# Side-chain replacements in a minibinder against a DUF4177 domain-containing protein

The target is a DUF4177 domain-containing protein from Cyanophyceae.

Target sequence: MHNSIQQNVVESKQRKFQFMNVRYQLVSRGITGEISTLYVNGQQVKNFPTIDAFYNAMGQQGWEIRPLGMEQEGVYTYFVVMQREV

Starting binder sequence: GVFHGAQIKPNKDKKKPFDKEKVLKVYEKIKKEIEEVAKKNGISIDISLDLSLEPKDPYVTVMLFASKPNKDLEKLFDKLVDELKKIVKGN

Here is the predicted structure of the unmutated complex.
Amino acid sequence: MHNSIQQNVVESKQRKFQFMNVRYQLVSRGITGEISTLYVNGQQVKNFPTIDAFYNAMGQQGWEIRPLGMEQEGVYTYFVVMQREV
Amino acid sequence: GVFHGAQIKPNKDKKKPFDKEKVLKVYEKIKKEIEEVAKKNGISIDISLDLSLEPKDPYVTVMLFASKPNKDLEKLFDKLVDELKKIVKGN
């Protein structure tokens, strides 16, 4: 037994993340980001009026778009991976 | 995990802000019910509310993240949304 409590106790710190898959389609004639459809982890979510409202709500809870985690799948259709550290 | 979420805005022809205190009271009441169901069923949850009283963009946003699906949690979240709609849209 040597030194100190530091050497006898090792706390492993691993950064852990949660992920969400987001798929949405915007209304074609809107400048407001109006949502036509929104899916989170394959489940439809109906009560967000705009994609900005959704992103702002997610950001308030610590969610961010994963680096290189956004892909346009069509003119108004997007796939986004979001992450949050836990 | 399972996500439940909603943003509720006043009707377009109403410019008056909703009653913040009524919103918070309903939220806290139903949040406790949700927490009790989650605890009873061993479900981890993260529930939140955000609101704005800005005249040009008033809203209430509620979200619930749950580690597992559960019908009682779904029903309670739907109840929360319905009660908040009464306050935000019905006044």

Binding has not been measured, and every structure and outcome below is a computational prediction.

## 1. Positions 1 and 3

The variant with G to L at position 1 and F to L at position 3 shows improved predicted binding. The starting design has no reliable placement on the target. Now binder L1 lies against target Q18, M20 and W63, with a backbone hydrogen bond to N41, while binder L3 meets target M20, V40 and F54. The leucines plausibly suit this largely nonpolar patch, although their contributions cannot be separated. Both are kept in the running best.

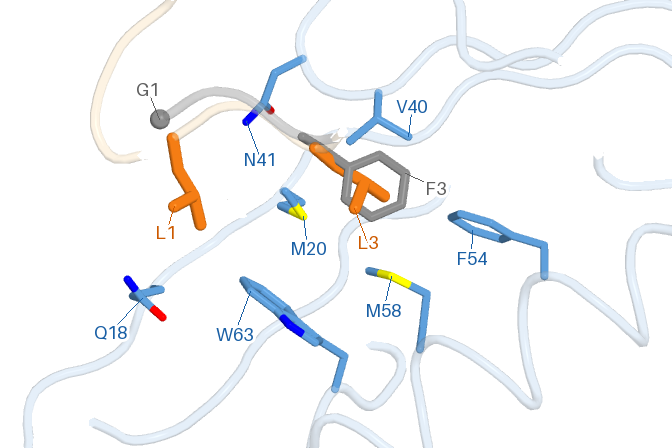
Binder replacements G to L at position 1 and F to L at position 3 near target M20, V40, F54 and W63, with old side chains gray, new ones orange and target residues blue. Here and below, any dashes link polar atoms that lie close in one sampled model; the text counts only contacts that most of the models share.

## 2. Position 65

With F to Q at position 65, the binder is expected to hold the target more weakly than the running best. Binder F65, on the third strand, rests against target M20, M58, Q61 and W63. Glutamine offers only a hydrogen bond to W63. That bond, and a new contact between binder L3 and target M58, apparently cannot make up for the lost aromatic packing. F65 stays.

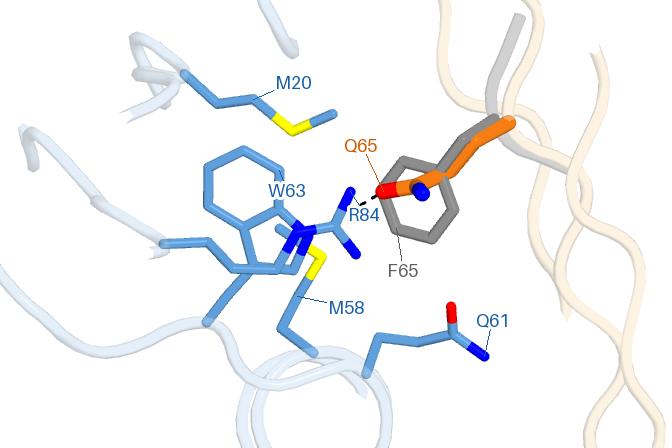
F to Q at binder position 65, with target M20, M58, Q61 and W63.

## 3. Position 1

The replacement L to K at position 1 is predicted to destabilize binding. Binder L1 covers target Q18, M20 and W63, whereas the lysine variant has no dependable binding mode. A charged side chain is probably a poor match for the methionine and tryptophan. L1 is retained.

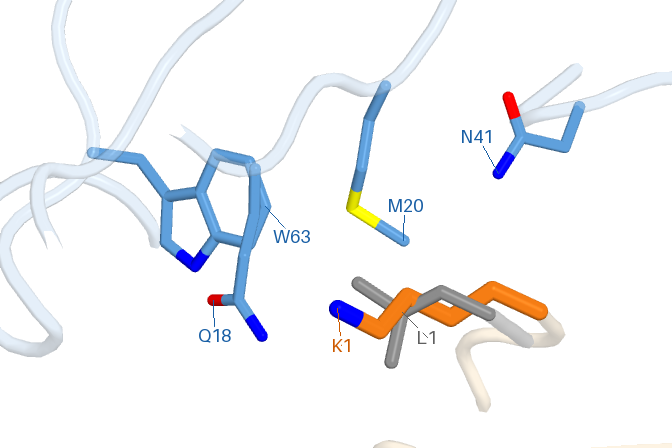
L to K at binder position 1, with target Q18, M20, N41 and W63.

## 4. Positions 6 and 48

Combining A to W at position 6 with S to Y at position 48 likely makes a far looser binder, according to the prediction. In the running best, binder A6 touches target N47 and binder S48 hydrogen-bonds to target Q61. The variant cannot be placed with confidence. Either large ring could crowd a site that held a small residue, and neither is kept.

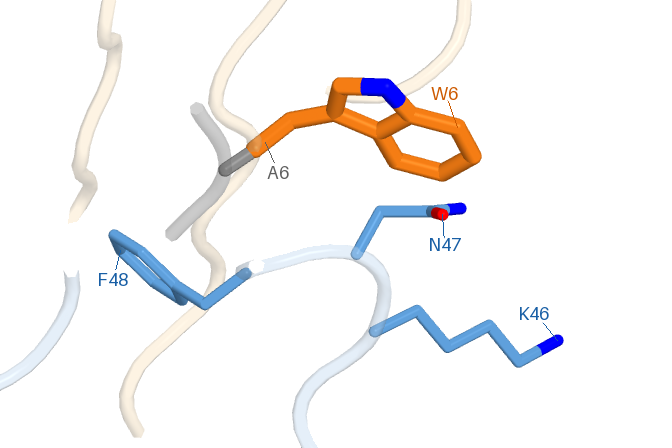
A to W at binder position 6, with target K46, N47 and F48.

## 5. Position 1

The variant with L to V at position 1 looks like a step backward in predicted binding. Valine preserves the backbone hydrogen bond to target N41 but loses the packing on Q18, M20 and W63. Together with the lysine result, this suggests that the position needs both nonpolar character and sufficient reach. Leucine remains.

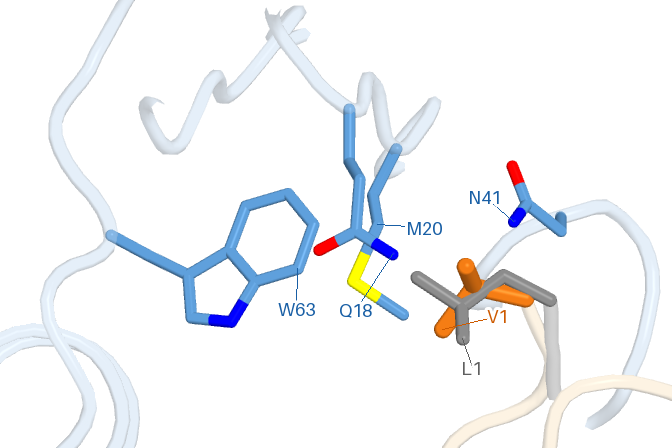
L to V at binder position 1, with target Q18, M20, N41 and W63.

## 6. Position 5

The variant with G to L at position 5 shows sharply reduced predicted binding. Binder G5, on the first strand, only grazes target V45, K46 and F48, and with leucine the model finds no reliable complex. The strand may run too close to the target to admit a bulky side chain. Glycine stays.

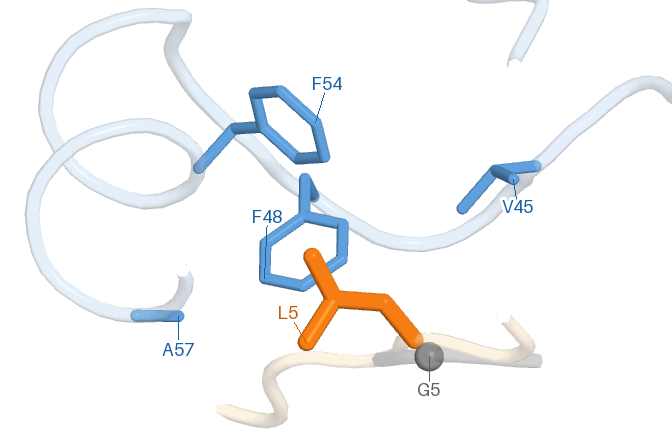
G to L at binder position 5, overlaid on the earlier design's pose, with target V45, F48, F54 and A57.

## 7. Position 7

The variant with Q to L at position 7 is expected to bind more weakly than the running best. Like binder Q7, leucine forms a backbone-to-backbone hydrogen bond with target N47 and contacts F48, and it also reaches P49. Elsewhere, binder M63 shifts from target F48 to Q61, and binder L3 gains target M58. These contacts do not explain the decline. Q7 is retained.

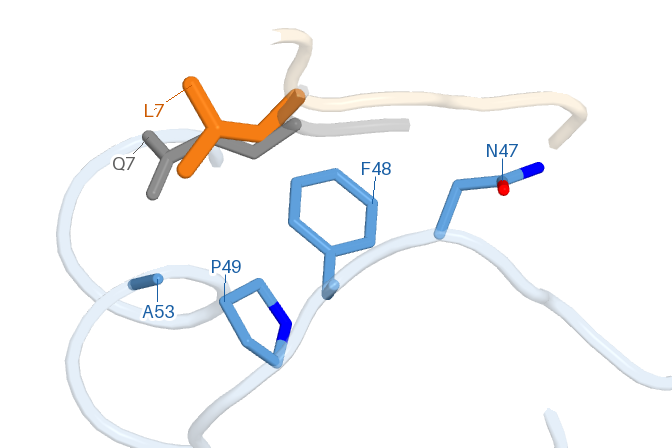
Q to L at binder position 7, with target N47, F48, P49 and A53.

## 8. Position 6

The replacement A to R at position 6 is predicted to be strongly destabilizing for binding. Binder A6 sits against target N47, and arginine leaves no trustworthy placement. Because this change is made alone, it shows that position 6 is itself sensitive, perhaps because a long, charged side chain disturbs the neighboring backbone hydrogen bond. Alanine stays.

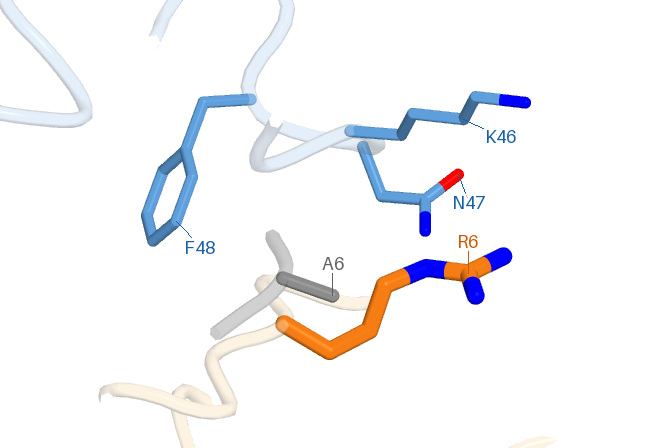
A to R at binder position 6, with target K46, N47 and F48.

## 9. Positions 6 and 50

Together, A to P at position 6 and D to N at position 50 likely give a much looser binder in the model. The running best has binder A6 against target N47 and binder D50 hydrogen-bonded to target Q60, while the variant has no settled binding mode. Proline could distort the strand, and asparagine removes a charged hydrogen-bond acceptor. Either may be responsible, and both are dropped.

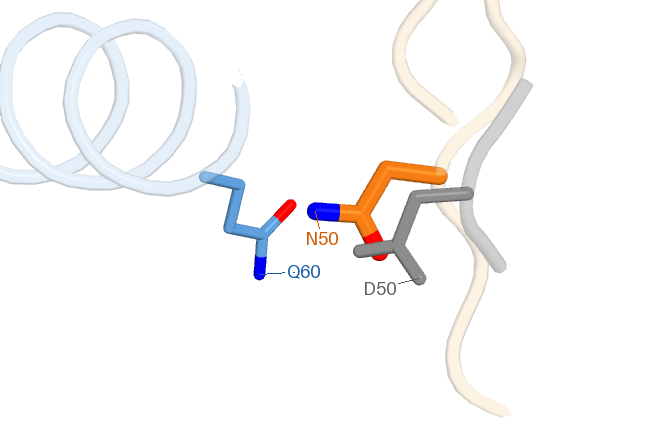
D to N at binder position 50, overlaid on the earlier design's pose, with target Q60.

## 10. Positions 6 and 9

The variant with A to Y at position 6 and K to R at position 9 looks like a large step backward for predicted binding. Binder A6 contacts target N47 and binder K9 brushes target P49, but the variant's placement is uncertain. Tyrosine fits the pattern of poorly tolerated bulk at position 6, although its effect is not isolated. Neither replacement is kept.

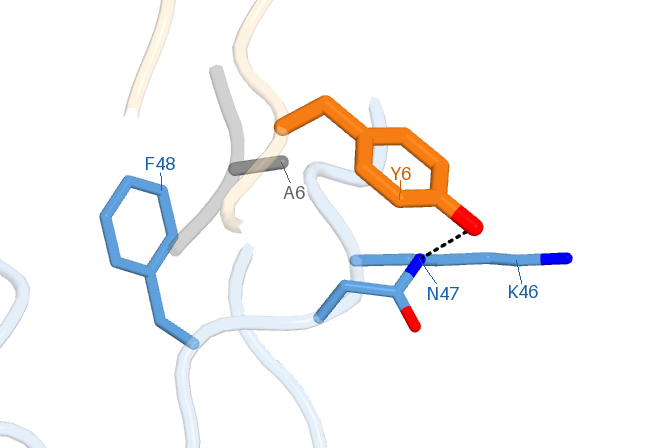
A to Y at binder position 6, with target K46, N47 and F48.

## 11. Position 81

The variant with V to M at position 81 shows essentially unchanged predicted binding. Binder V81, on the second helix, only skims target N47, and methionine makes no lasting target contact. Binder K85 loses its hydrogen bond to N47, while binder M63 gains contact with target Q61. The position appears peripheral, and the running best keeps valine.

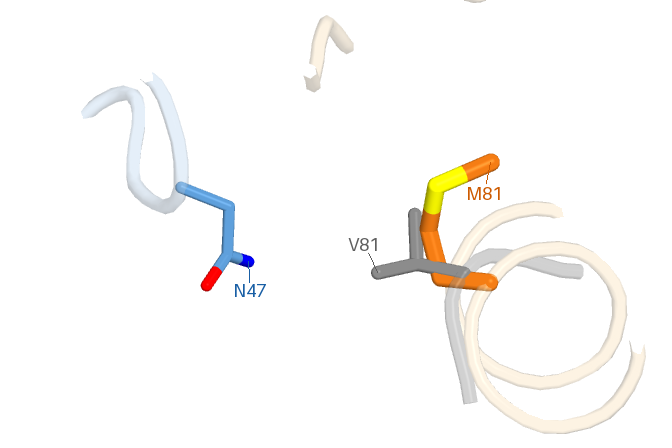
V to M at binder position 81, with target N47.

## 12. Positions 24 and 46

With L to E at position 24 and D to E at position 46, the binder is expected to hold the target more tightly than the running best. Position 24, on the first helix, makes no steady target contact with either residue. Binder D46 scarcely reaches target Q61 and R84, whereas the longer E46 forms a salt bridge with R84. That bridge is a plausible explanation, though an indirect effect of E24 cannot be excluded. Both are carried forward.

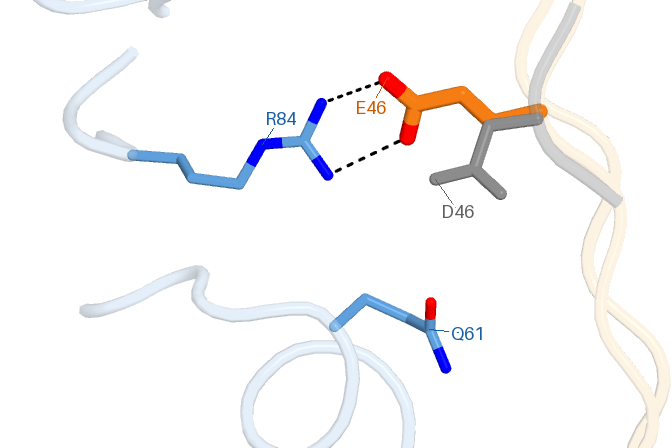
D to E at binder position 46, with target Q61 and R84.

## 13. Positions 7 and 48

The pairing of Q to W at position 7 and S to L at position 48 is predicted to destabilize binding. Binder W7 keeps the backbone bond to target N47 and extends its packing from F48 to P49 and A53. Binder L48 touches target Q61 but cannot form serine's hydrogen bond. Binder F65 loses target M20 and Q61, while binder M63 and L3 shift as in trial 7. The losses may outweigh the added packing, and neither replacement is kept.

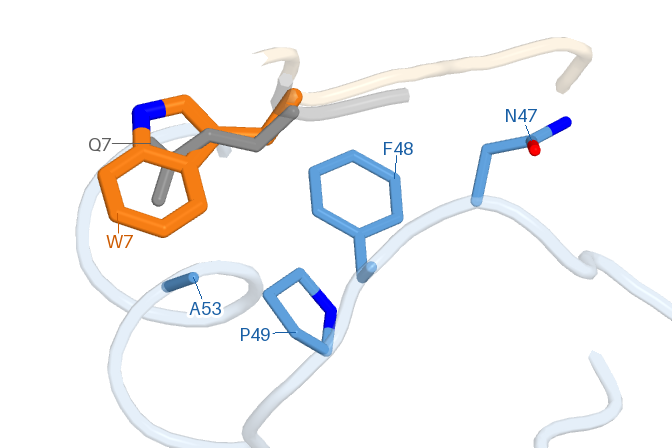
Q to W at binder position 7, with target N47, F48, P49 and A53.

## 14. Positions 3 and 6

Introducing L to K at position 3 and A to F at position 6 likely makes the binder far looser, as modelled. The contacts of binder L3 with target V40 and F54, and of binder A6 with target N47, give way to an unreliable placement. Charge in a nonpolar patch and bulk at position 6 are both plausible causes. The running best is unchanged.

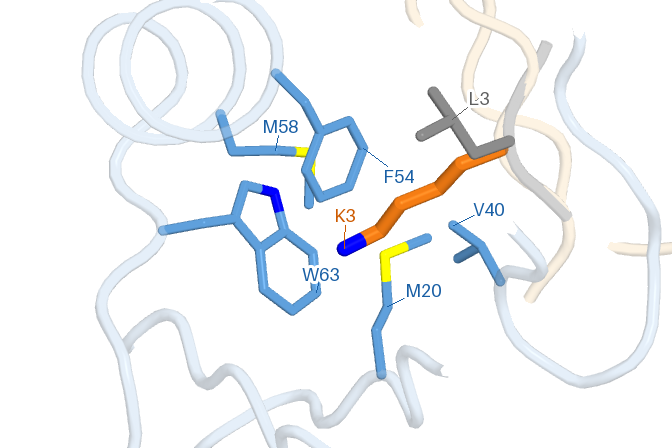
L to K at binder position 3, overlaid on the earlier design's pose, with target M20, V40, F54, M58 and W63.

## 15. Position 63

The variant with M to L at position 63 looks like an improvement in predicted binding. Binder M63 lies against target F48, A57 and M58, and leucine keeps A57 and M58 while exchanging F48 for Q61. Binder L3 gains target M58, but binder S48 loses its hydrogen bond to Q61 and binder F65 leaves target M20. The contacts give no clear explanation, though the less flexible leucine may sit better against the target helix. L63 joins the running best.

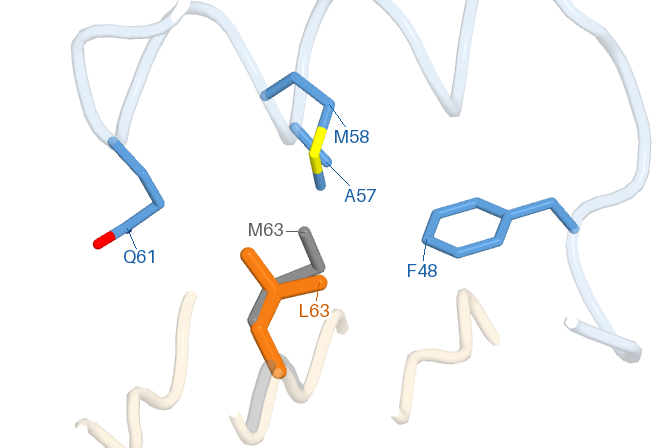
M to L at binder position 63, with target F48, A57, M58 and Q61.

## 16. Position 46

The variant with E to F at position 46 shows greatly reduced predicted binding. Phenylalanine rests against target Q61 but cannot form the salt bridge that binder E46 makes with target R84. This supports the inference that the site favors a negative charge able to reach the arginine. E46 is retained.

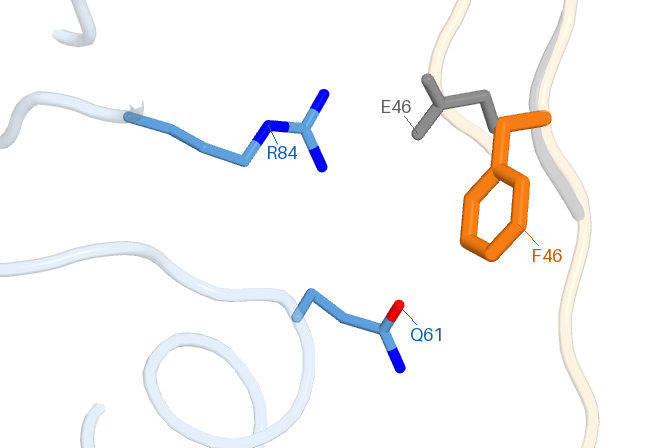
E to F at binder position 46, with target Q61 and R84.

## The final design and what the target favors

The best design overall comes from trial 15 and differs from the start by L1, L3, E24, E46 and L63. Its modelled interface is confident, and its predicted binding is far better than that of the starting design.

Final binder sequence: LVLHGAQIKPNKDKKKPFDKEKVEKVYEKIKKEIEEVAKKNGISIEISLDLSLEPKDPYVTVLLFASKPNKDLEKLFDKLVDELKKIVKGN

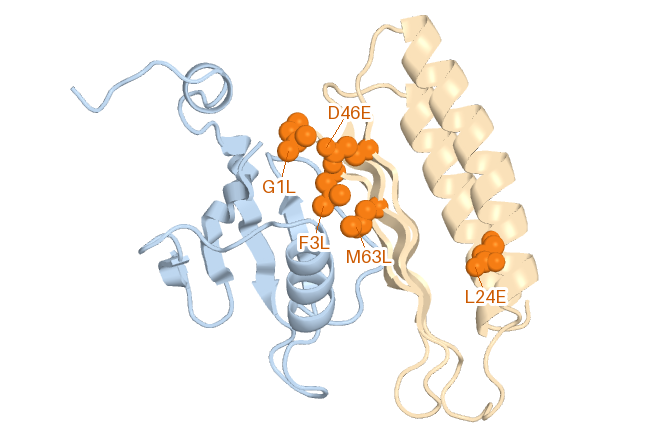
The final complex, with the target pale blue, the binder pale orange and the side chains that differ from the start as orange spheres.

The predictions favor nonpolar side chains over the target's hydrophobic patch: binder L1 on target M20 and W63, L3 on V40, F54 and M58, L63 on A57, M58 and Q61, and F65 on M58, Q61 and W63. Beside this patch, they favor glutamate at binder position 46, paired with target R84.

Along the target loop from N47 to P49, they favor a small G5 and A6 followed by Q7, whose backbone bonds to N47. Binder K9 against target P49 and binder K85 hydrogen-bonded to N47 complete this edge, although neither is tested alone.

The predictions argue against bulk at binder positions 5 and 6, a charged or shorter side chain at position 1, glutamine in place of the ring at position 65, and an aromatic in place of the acid at position 46. Extra hydrophobic contact is not enough by itself, since both variants that add it at position 7 are predicted to bind more weakly.